Designing a nanobody against an anti-sigma factor antagonist family protein

The starting design is a 118-residue nanobody set against a largely helical face of an anti-sigma factor antagonist family protein from an unclassified Candidatus Sulfopaludibacter. Every structure and every effect on binding described here is computed, not measured.

Target sequence, possibly one domain of the protein: MSNTTITRKDHQAIVQPAGDVVAAQVPELRSALRGAIAEGAREMTLDFSRVRMVDSTGLGLLISAHNSVRKAGGCLSVIHASREILELFQSMRIHQHFSVAGDPAEER

Starting nanobody: QVQLVESGGGLVQPGGSLRLSCAASGFTFSKYFMNWYRQVPGQGLEWVTSIDPDGSTYYADSVKGRFTVSRDNPKSTVSLQMNSLKPEDTGVYYCMADNWDEPDFEHWGQGTQVTVSS

Predicted starting complex, target first:
């Protein structure tokens, strides 16, 4: 299933997973992220509009992606995270490693 | 052949300390991000800490200030000093190496048991 959406412009990439970032989806998402970095993406934005859950395997992927983008001289961020995901990331302090933002309505 | 071998686990009382070690072979260690994960009983795998090739470190907030990760590239080892241990630190600790530039991009160790109990 190749439902991850990637938008590229110069050194920027916006990657939108088609659904939850969980073990079953990690291989496809990892492949998409690795490809974007190999093609020159350095400002990587993960759009979580369609993501309702991130399991611990998904968290590991996000750390690996962050490390890989930083190695290439870039940065990773997450946008449109649901309130549940923002709370998860805050409780685990993931947001201290890379930027995580929700929708204005979800942040209320 | 790639190998990651963890050691240093054991039984310790709350407030105690342990030092874990991970010996790596079969790949170019200095090019890999090194990670520690833990499997807590009844829960999924939890990221604990990472250290990149240049020595920059990242910690889960639950361990920040108590755990220190380090690496020795010439000896192909990564270490985790765990101080002020709490019962919630109990679990199997895994060493993981990743480098997304390689086709075989991640390698996992077998794990070492850490038990914090009075």
């Amino acid at each position: 299933m190749s439902n991850t959406t990637i938008t590229r412009k110069d050194h920027q990439a916006i990657v939108q997973p088609a659904g939850d970032v969980v073990a079953a989806q990690v291989p496809e998402l990892r492949s998409a992220l690795r490809g974007a970095i190999a093609e020159g993406a350095r400002e990587m934005t993960l759009d979580f509009s369609r993501v309702r859950m991130v399991d611990s395997t998904g968290l590991g992927l996000l750390i690996s992606a962050h490390n890989s983008v930083r190695k290439a001289g870039g940065c990773l961020s997450v946008i449109h995270a649901s309130r549940e995901i923002l709370e998860l990331f805050q409780s685990m302090r993931i947001h201290q490693h890379f930027s995580v933002a929700g929708d204005p309505a979800e942040e209320r | 052949q790639v190998q990651l071998v963890e050691s240093g686990g054991g039984l310790v009382q709350p407030g105690g300390s342990l030092r874990l070690s991970c010996a790596a072979s079969g790949f170019t260690f200095s090019k890999y991000f090194m990670n520690w994960y833990r499997q807590v009983p009844g829960q999924g795998l939890e990221w604990v800490t990472s250290i990149d090739p240049d020595g920059s470190t990242y910690y889960a907030d639950s361990v920040k200030g108590r755990f220190t990760v380090s690496r020795d590239n010439p000896k192909s080892t990564v270490s985790l000093q765990m101080n002020s241990l709490k019962p919630e630190d109990t679990g199997v600790y895994y060493c993981m190496a990743d480098n997304w530039d390689e086709p075989d991009f991640e390698h996992w160790g077998q794990g070492t048991q850490v038990t914090v109990s009075s």

Numbering is sequential along each chain, without an antibody scheme. In CDR3, Trp100 lies among target Arg30, Leu33, Arg34, Ile37, Leu61, Ser64, Ala65 and Ser68, with Phe105 nearby. Phe33 in CDR1 rests on target Asn67 and Lys71, while CDR2 faces target His66, Arg70 and His97. Framework residues Tyr37 and Trp47 meet the target around its Gly60 and Ile63. This design is the first running best.

Round 1. With Tyr59Asp and Asp98Asn, the binder is expected to bind less tightly. Tyr59 in CDR2 has a backbone hydrogen bond with target His97, and Asp98 in CDR3 hydrogen-bonds to target Ser64. The variant cannot be placed reliably on the target, so its contacts are unknown and neither mutation can be singled out.

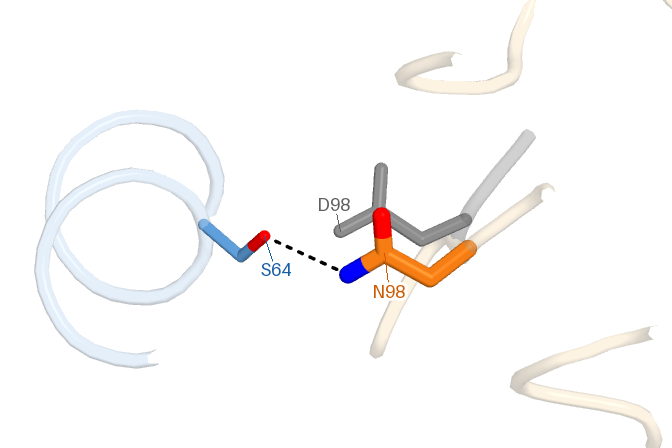
Asp98Asn beside target Ser64, with the old side chain gray, the new one orange and target residues blue. Each close-up shows one of several predicted models, with close polar atoms joined by dashes; a bond that most other predictions lack is treated as absent in the text.

Round 2. What is modeled in this case is Met96Ser, and it appears to leave binding about the same. Met96, at the base of CDR3, only grazes target Ser64, and serine makes no consistent contact. There is probably little to lose here, and the running best keeps methionine.

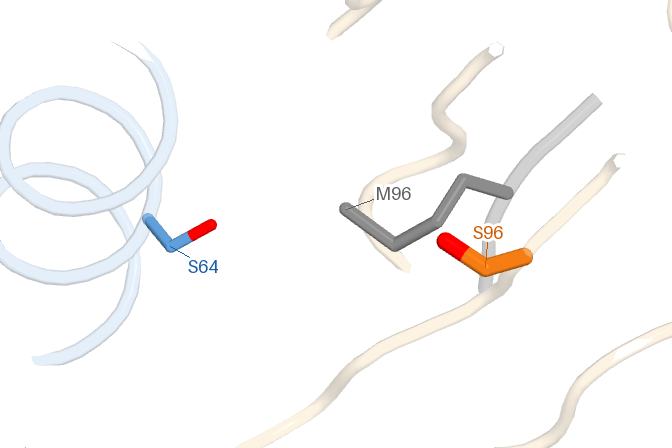
Met96Ser near target Ser64.

Round 3. On the matter of Ser56Glu, predicted binding improves. Ser56 in CDR2 hardly reaches target Arg70, whereas the longer glutamate lies against target His97. Framework Trp47 also gains a backbone hydrogen bond with target Ser56 and packing on target Leu59, although Phe33 leaves target Lys71. The benefit may therefore come partly from how the whole binder sits. Glu56 is carried forward.

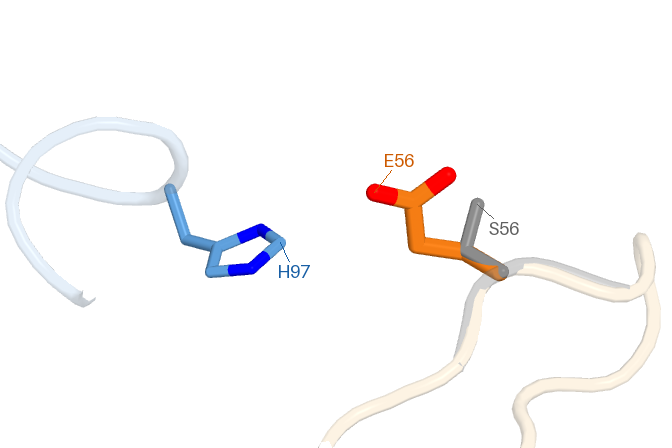
Ser56Glu and target His97, with the old binder laid onto the new pose.

Round 4. Computed for Trp100Arg: much weaker binding to the target. The tryptophan in CDR3 covers a patch that includes target Leu33, Ile37, Leu61 and Ala65, and makes a backbone hydrogen bond with target Arg34. With arginine, no dependable pose emerges. The likely reason is that a flexible, charged side chain replaces a broad aromatic ring poorly, especially with target Arg30 and Arg34 close by.

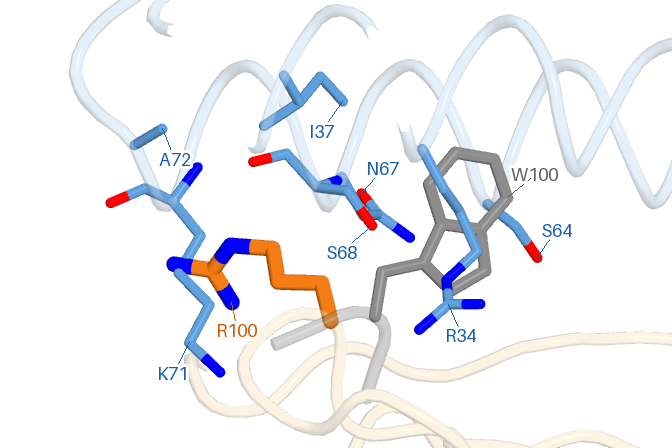
Trp100Arg, with the variant laid onto the earlier design's pose, among target Arg34, Ile37, Ser64, Asn67, Ser68, Lys71 and Ala72.

Round 5. There is reason to expect that Tyr59Ser with Glu106Gly makes binding weaker. Tyr59 now only brushes target Met92, while Glu106 in CDR3 forms a salt bridge with target Arg30. Glycine cannot supply that charge, but the variant's placement is too uncertain to show which mutation matters.

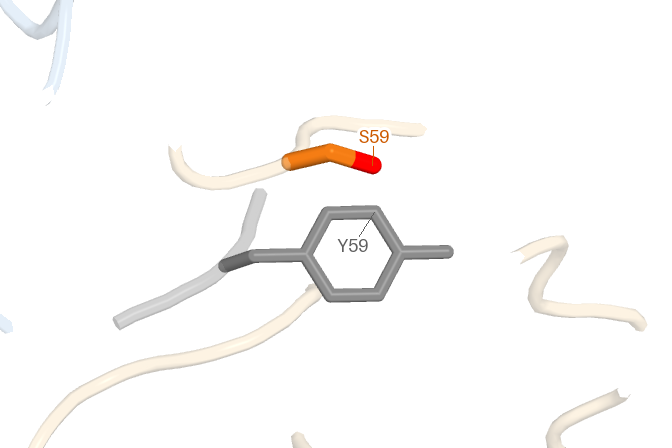
Tyr59Ser, with no target residue close enough to be drawn.

Round 6. Introduced into the running best, Phe33Gln and Phe105Trp produce a predicted gain in binding. Phe33 simply packs against target Asn67; glutamine keeps that contact and hydrogen-bonds to target Ser64 and Asn67, as an amide can on a polar surface. Trp105 takes over the packing on target Arg30 and Arg34 with a larger ring. Trp100 gains a backbone hydrogen bond with target Ser68, and Glu106 loses its salt bridge. Both mutations are kept, though this round cannot divide the credit.

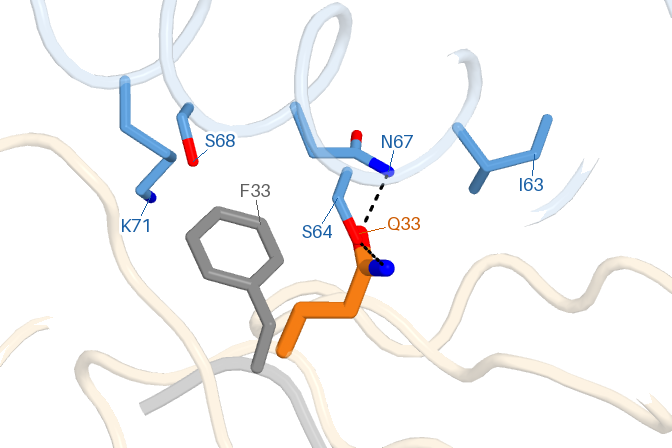
Phe33Gln among target Ile63, Ser64, Asn67, Ser68 and Lys71.

Round 7. With Asn35Asp and Pro53Lys, the binder is expected to bind far less tightly. Asn35 in CDR1 sits at the edge of contact with target Ser64, and Pro53 in CDR2 rests on target Lys71. Putting lysine next to lysine could be repulsive, and the new aspartate may be poorly accommodated, but without a trustworthy pose both ideas remain guesses.

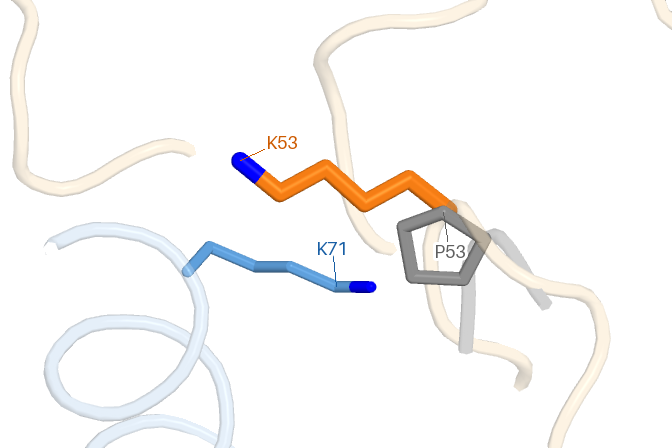
Pro53Lys beside target Lys71.

Round 8. What is modeled in this case is Gln33Phe with Tyr59Phe, and it appears to impair binding severely. Phenylalanine at 33 packs against target Ile63, Ser64 and Asn67 but cannot make glutamine's hydrogen bonds. Phe59 skims target Met92 just as tyrosine does. Elsewhere, Glu56 gains a hydrogen bond to target His97 and Trp47 loses its bond with target Ser56. Position 33 is the likelier cause, though the mutations arrive together.

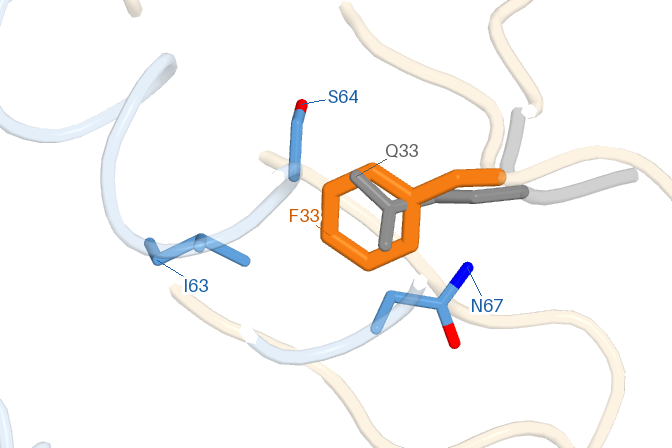
Gln33Phe against target Ile63, Ser64 and Asn67.

Round 9. On the matter of Asp52Lys and Asp54Pro, predicted binding suffers greatly. In the running best, both CDR2 aspartates pair with target Arg70, and Asp54 also pairs with target Lys71. Lys52 hydrogen-bonds to target His66 but brings a positive charge close to Arg70, while Pro54 makes no lasting contact. Glu56 picks up a salt bridge to that arginine, apparently too little to offset the loop's lost negative charge.

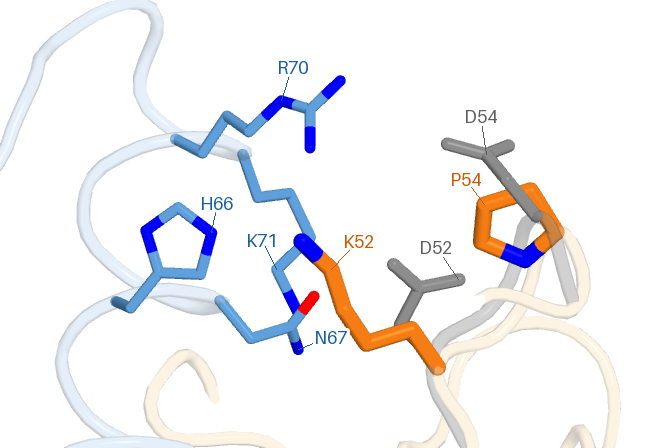
Asp52Lys and Asp54Pro facing target His66, Asn67, Arg70 and Lys71.

Round 10. Computed for Glu56Arg with Tyr58His: far weaker binding. Like glutamate, Arg56 reaches target His97, and it hydrogen-bonds there and to target His66, but it also lies against target Arg70. His58 retains the tyrosine's packing on target Ile63 and His97. Repulsion between the arginines plausibly outweighs the added hydrogen bonds, although the smaller ring at 58 may contribute.

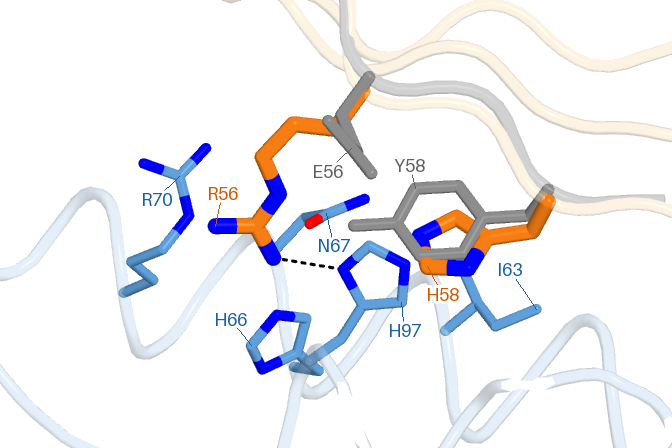
Tyr58His and Glu56Arg near target Ile63, His66, Asn67, Arg70 and His97.

Round 11. There is reason to expect that Asp54Pro with Glu56Asp makes binding weaker. Proline gives up the salt bridges from position 54 to target Arg70 and Lys71. The shorter Asp56 pairs with target Arg70 but no longer packs on target His97, and Pro53 loses contact with target Lys71. Tyr58 gains contacts with target His66, yet the exchange seems unfavorable overall.

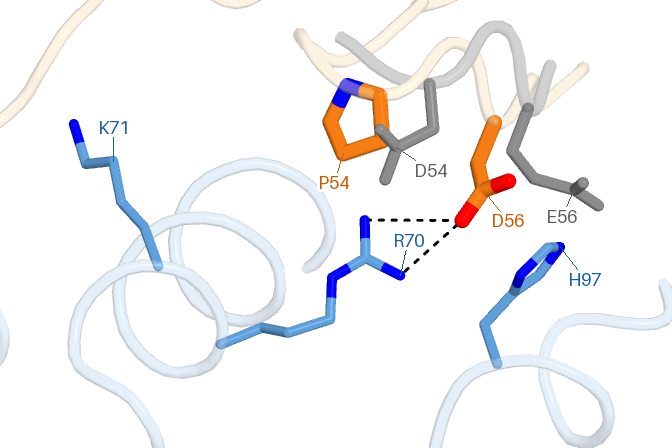
Asp54Pro and Glu56Asp near target Arg70, Lys71 and His97.

Round 12. Introduced into the running best, Asp52Phe and Asp54Asn produce a predicted loss in binding. Phe52 spreads over target Ile63, His66, Asn67 and Arg70, and Asn54 makes only marginal contact with that arginine. Neither can keep the aspartates' salt bridges, though Glu56 forms one. The extra packing does not seem to repay the lost charge, and the ring may be too bulky here.

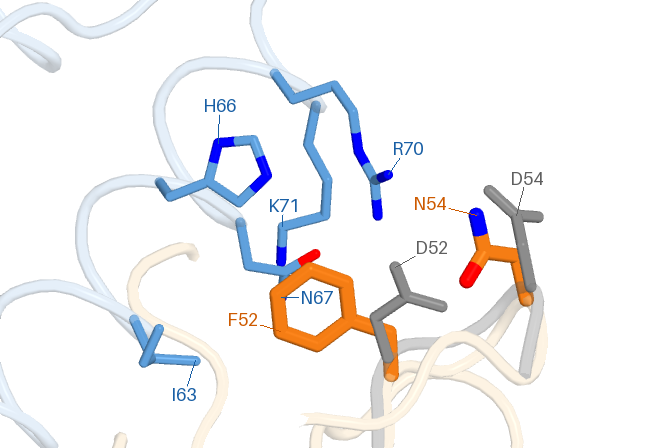
Asp52Phe and Asp54Asn beside target Ile63, His66, Asn67, Arg70 and Lys71.

Round 13. With Asp98Glu, the binder is expected to bind about as tightly. The longer acid still hydrogen-bonds to target Ser64, which suggests that this CDR3 position has some room to spare. Nearby, Asn99 gains a hydrogen bond to target Lys71 and Trp100 loses its bond with target Ser68. Asp98 stays.

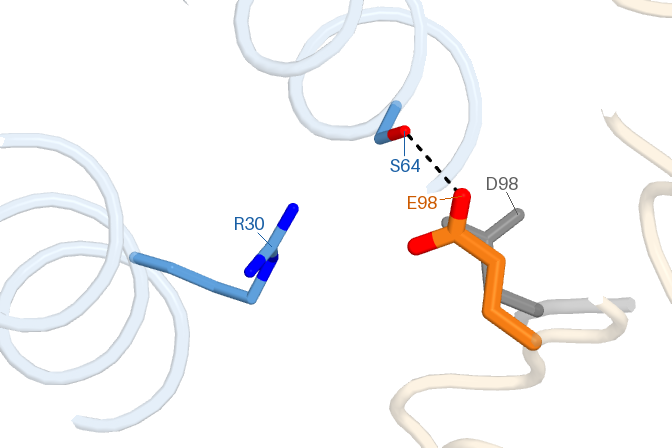
Asp98Glu near target Arg30 and Ser64.

Round 14. What is modeled in this case is Asp52Gly with Thr57Glu, and it appears to enhance binding. Glycine surrenders the salt bridge to target Arg70 and scarcely meets target Asn67. Glu57, like the threonine, only grazes target His97. The gains lie with other residues: Glu56 pairs with target Arg70, Pro53 packs on target Asn67, and Gln33 reaches target Ile63. Removing a side chain may let the loop settle closer while Glu57 preserves its net charge, but the effects are not separated. Both mutations enter the running best.

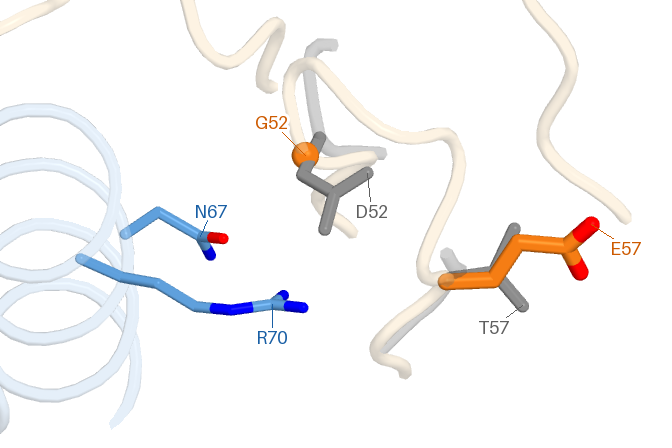
Asp52Gly and Thr57Glu with target Asn67 and Arg70.

Round 15. On the matter of Gly52Leu, predicted binding suffers. Leucine packs on target Asn67 more fully than glycine, but Gln33 loses its contacts with that residue and with target Ile63. New contacts from Asn99 and Asp101 to target Lys71 do not make up the difference. A side chain at 52 seems to compete with its neighbors for space.

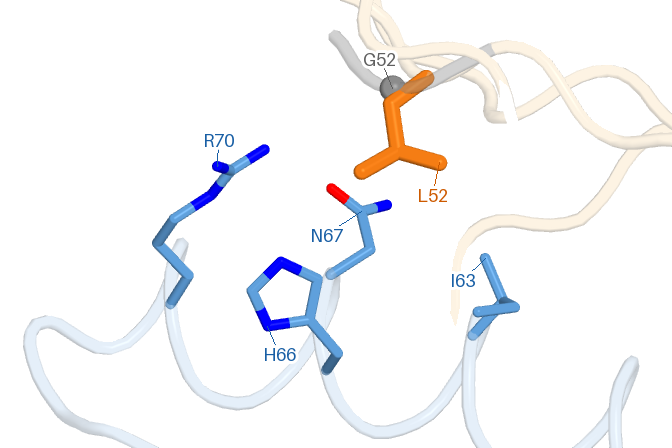
Gly52Leu among target Ile63, His66, Asn67 and Arg70.

Round 16. Computed for Tyr58Met: weaker binding to the target. Tyr58 in CDR2 now packs against target Ile63, Asn67 and His97 and hydrogen-bonds to target His66 and Asn67. Methionine keeps only the packing on Ile63 and His97, and Pro53 also slips off target Asn67 and Lys71. Tyrosine probably suits this mixed surface because it offers both a ring and a hydroxyl.

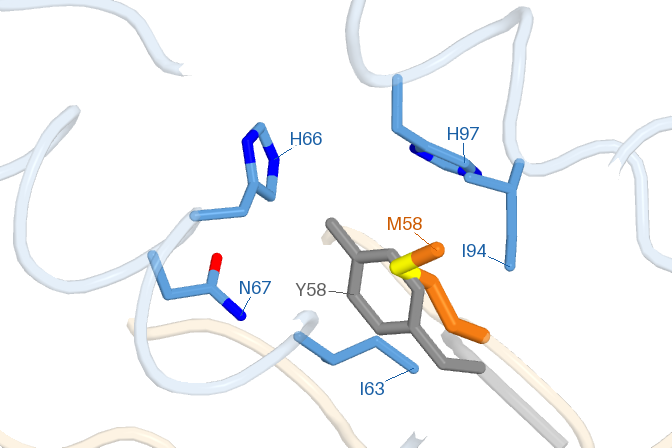
Tyr58Met among target Ile63, His66, Asn67, Ile94 and His97.

Round 17. There is reason to expect that Gln33Met with Pro53Asp makes binding neither stronger nor weaker. Methionine keeps glutamine's packing on target Ile63 and Asn67 without its hydrogen bonds. Asp53 stays against target Lys71, hydrogen-bonds to target Asn67 and takes over the salt bridge to target Arg70 from Glu56. Gains and losses may cancel, or both mutations may be harmless. Neither is adopted.

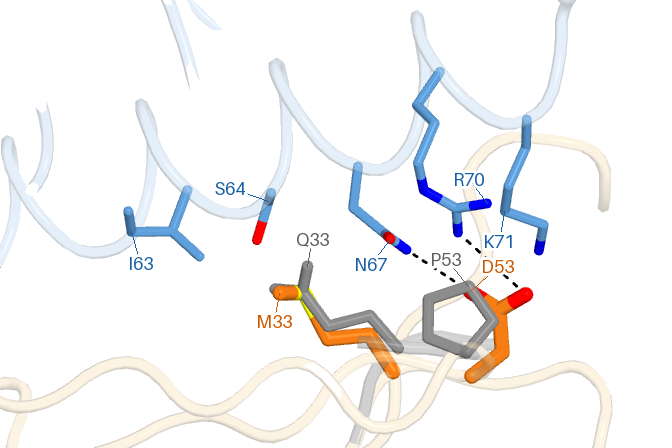
Gln33Met and Pro53Asp near target Ile63, Ser64, Asn67, Arg70 and Lys71.

Round 18. Introduced into the running best, Gln33Phe produces a large predicted loss in binding. The ring packs on target Ile63, Ser64 and Asn67, but glutamine's hydrogen bonds vanish, and Pro53 and Tyr58 lose contacts with target Asn67. Made alone, this mutation shows that position 33 matters in its own right. Since methionine is tolerated alongside Asp53, the ring's rigid bulk may count as much as the missing hydrogen bonds.

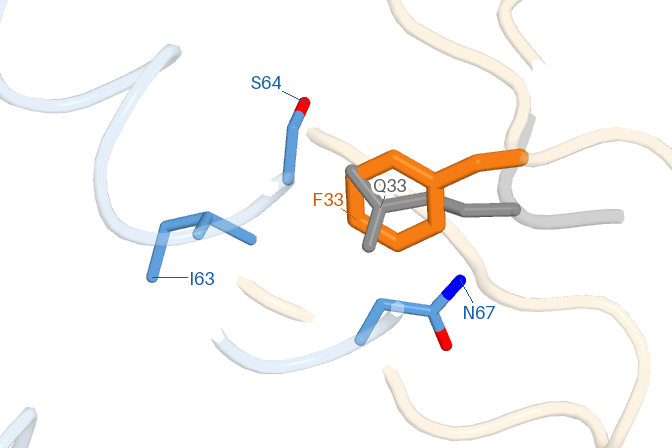
Gln33Phe beside target Ile63, Ser64 and Asn67.

Round 19. With Gly52Arg, the binder is expected to bind much less tightly. Where glycine hardly meets the target, arginine lies along target His66, Asn67 and Arg70, putting like charges close together. Gln33 loses its packing on target Ile63 and its hydrogen bond to target Asn67, and Pro53 loses Asn67 too. Crowding combined with repulsion would explain why arginine fares worse than leucine.

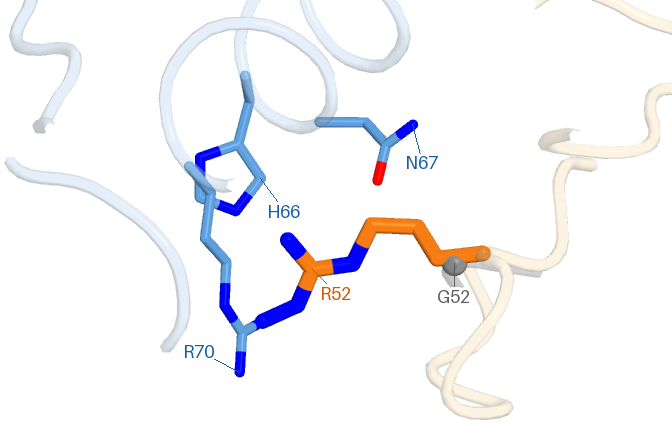
Gly52Arg against target His66, Asn67 and Arg70.

The best design overall comes from round 14. It carries Phe33Gln, Asp52Gly, Ser56Glu, Thr57Glu and Phe105Trp, and is predicted to bind far better than the start, with a confidently modeled interface.

Final nanobody: QVQLVESGGGLVQPGGSLRLSCAASGFTFSKYQMNWYRQVPGQGLEWVTSIGPDGEEYYADSVKGRFTVSRDNPKSTVSLQMNSLKPEDTGVYYCMADNWDEPDWEHWGQGTQVTVSS

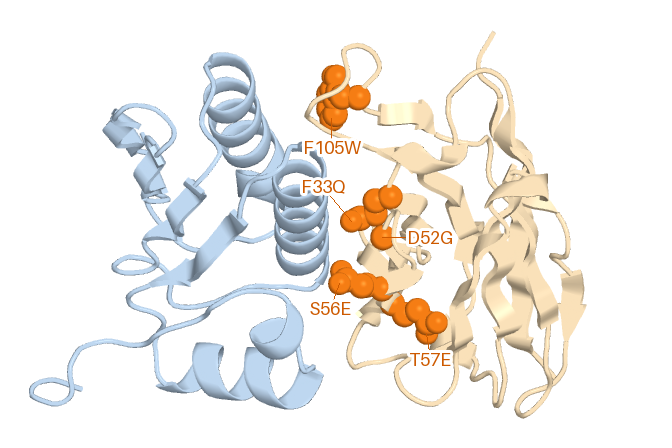
The whole final complex, with the target pale blue, the binder pale orange and side chains that differ from the start as orange spheres.

The predictions favor a large aromatic at binder position 100, where tryptophan covers the patch around target Leu33, Ile37, Leu61 and Ala65. Trp105 lies beside it on target Arg30 and Arg34, though its own benefit is not isolated, and either acid at 98 can reach target Ser64. Framework Trp47 supplies further packing around target Leu59, Ile63 and Met92, but is never varied.

Around target Asn67, the models favor a slim polar side chain at binder position 33, best represented by glutamine, with tyrosine at 58. They also favor glycine at 52, in a loop carrying Glu57, which appears to leave room for those neighbors and Pro53. Facing target Arg70 and Lys71, they prefer an acidic CDR2, with Glu56 reaching both Arg70 and His97. The designs predicted to bind worse warn against positive charge in CDR2 or at 100, removal of Asp54, bulk at 52 and phenylalanine at 33.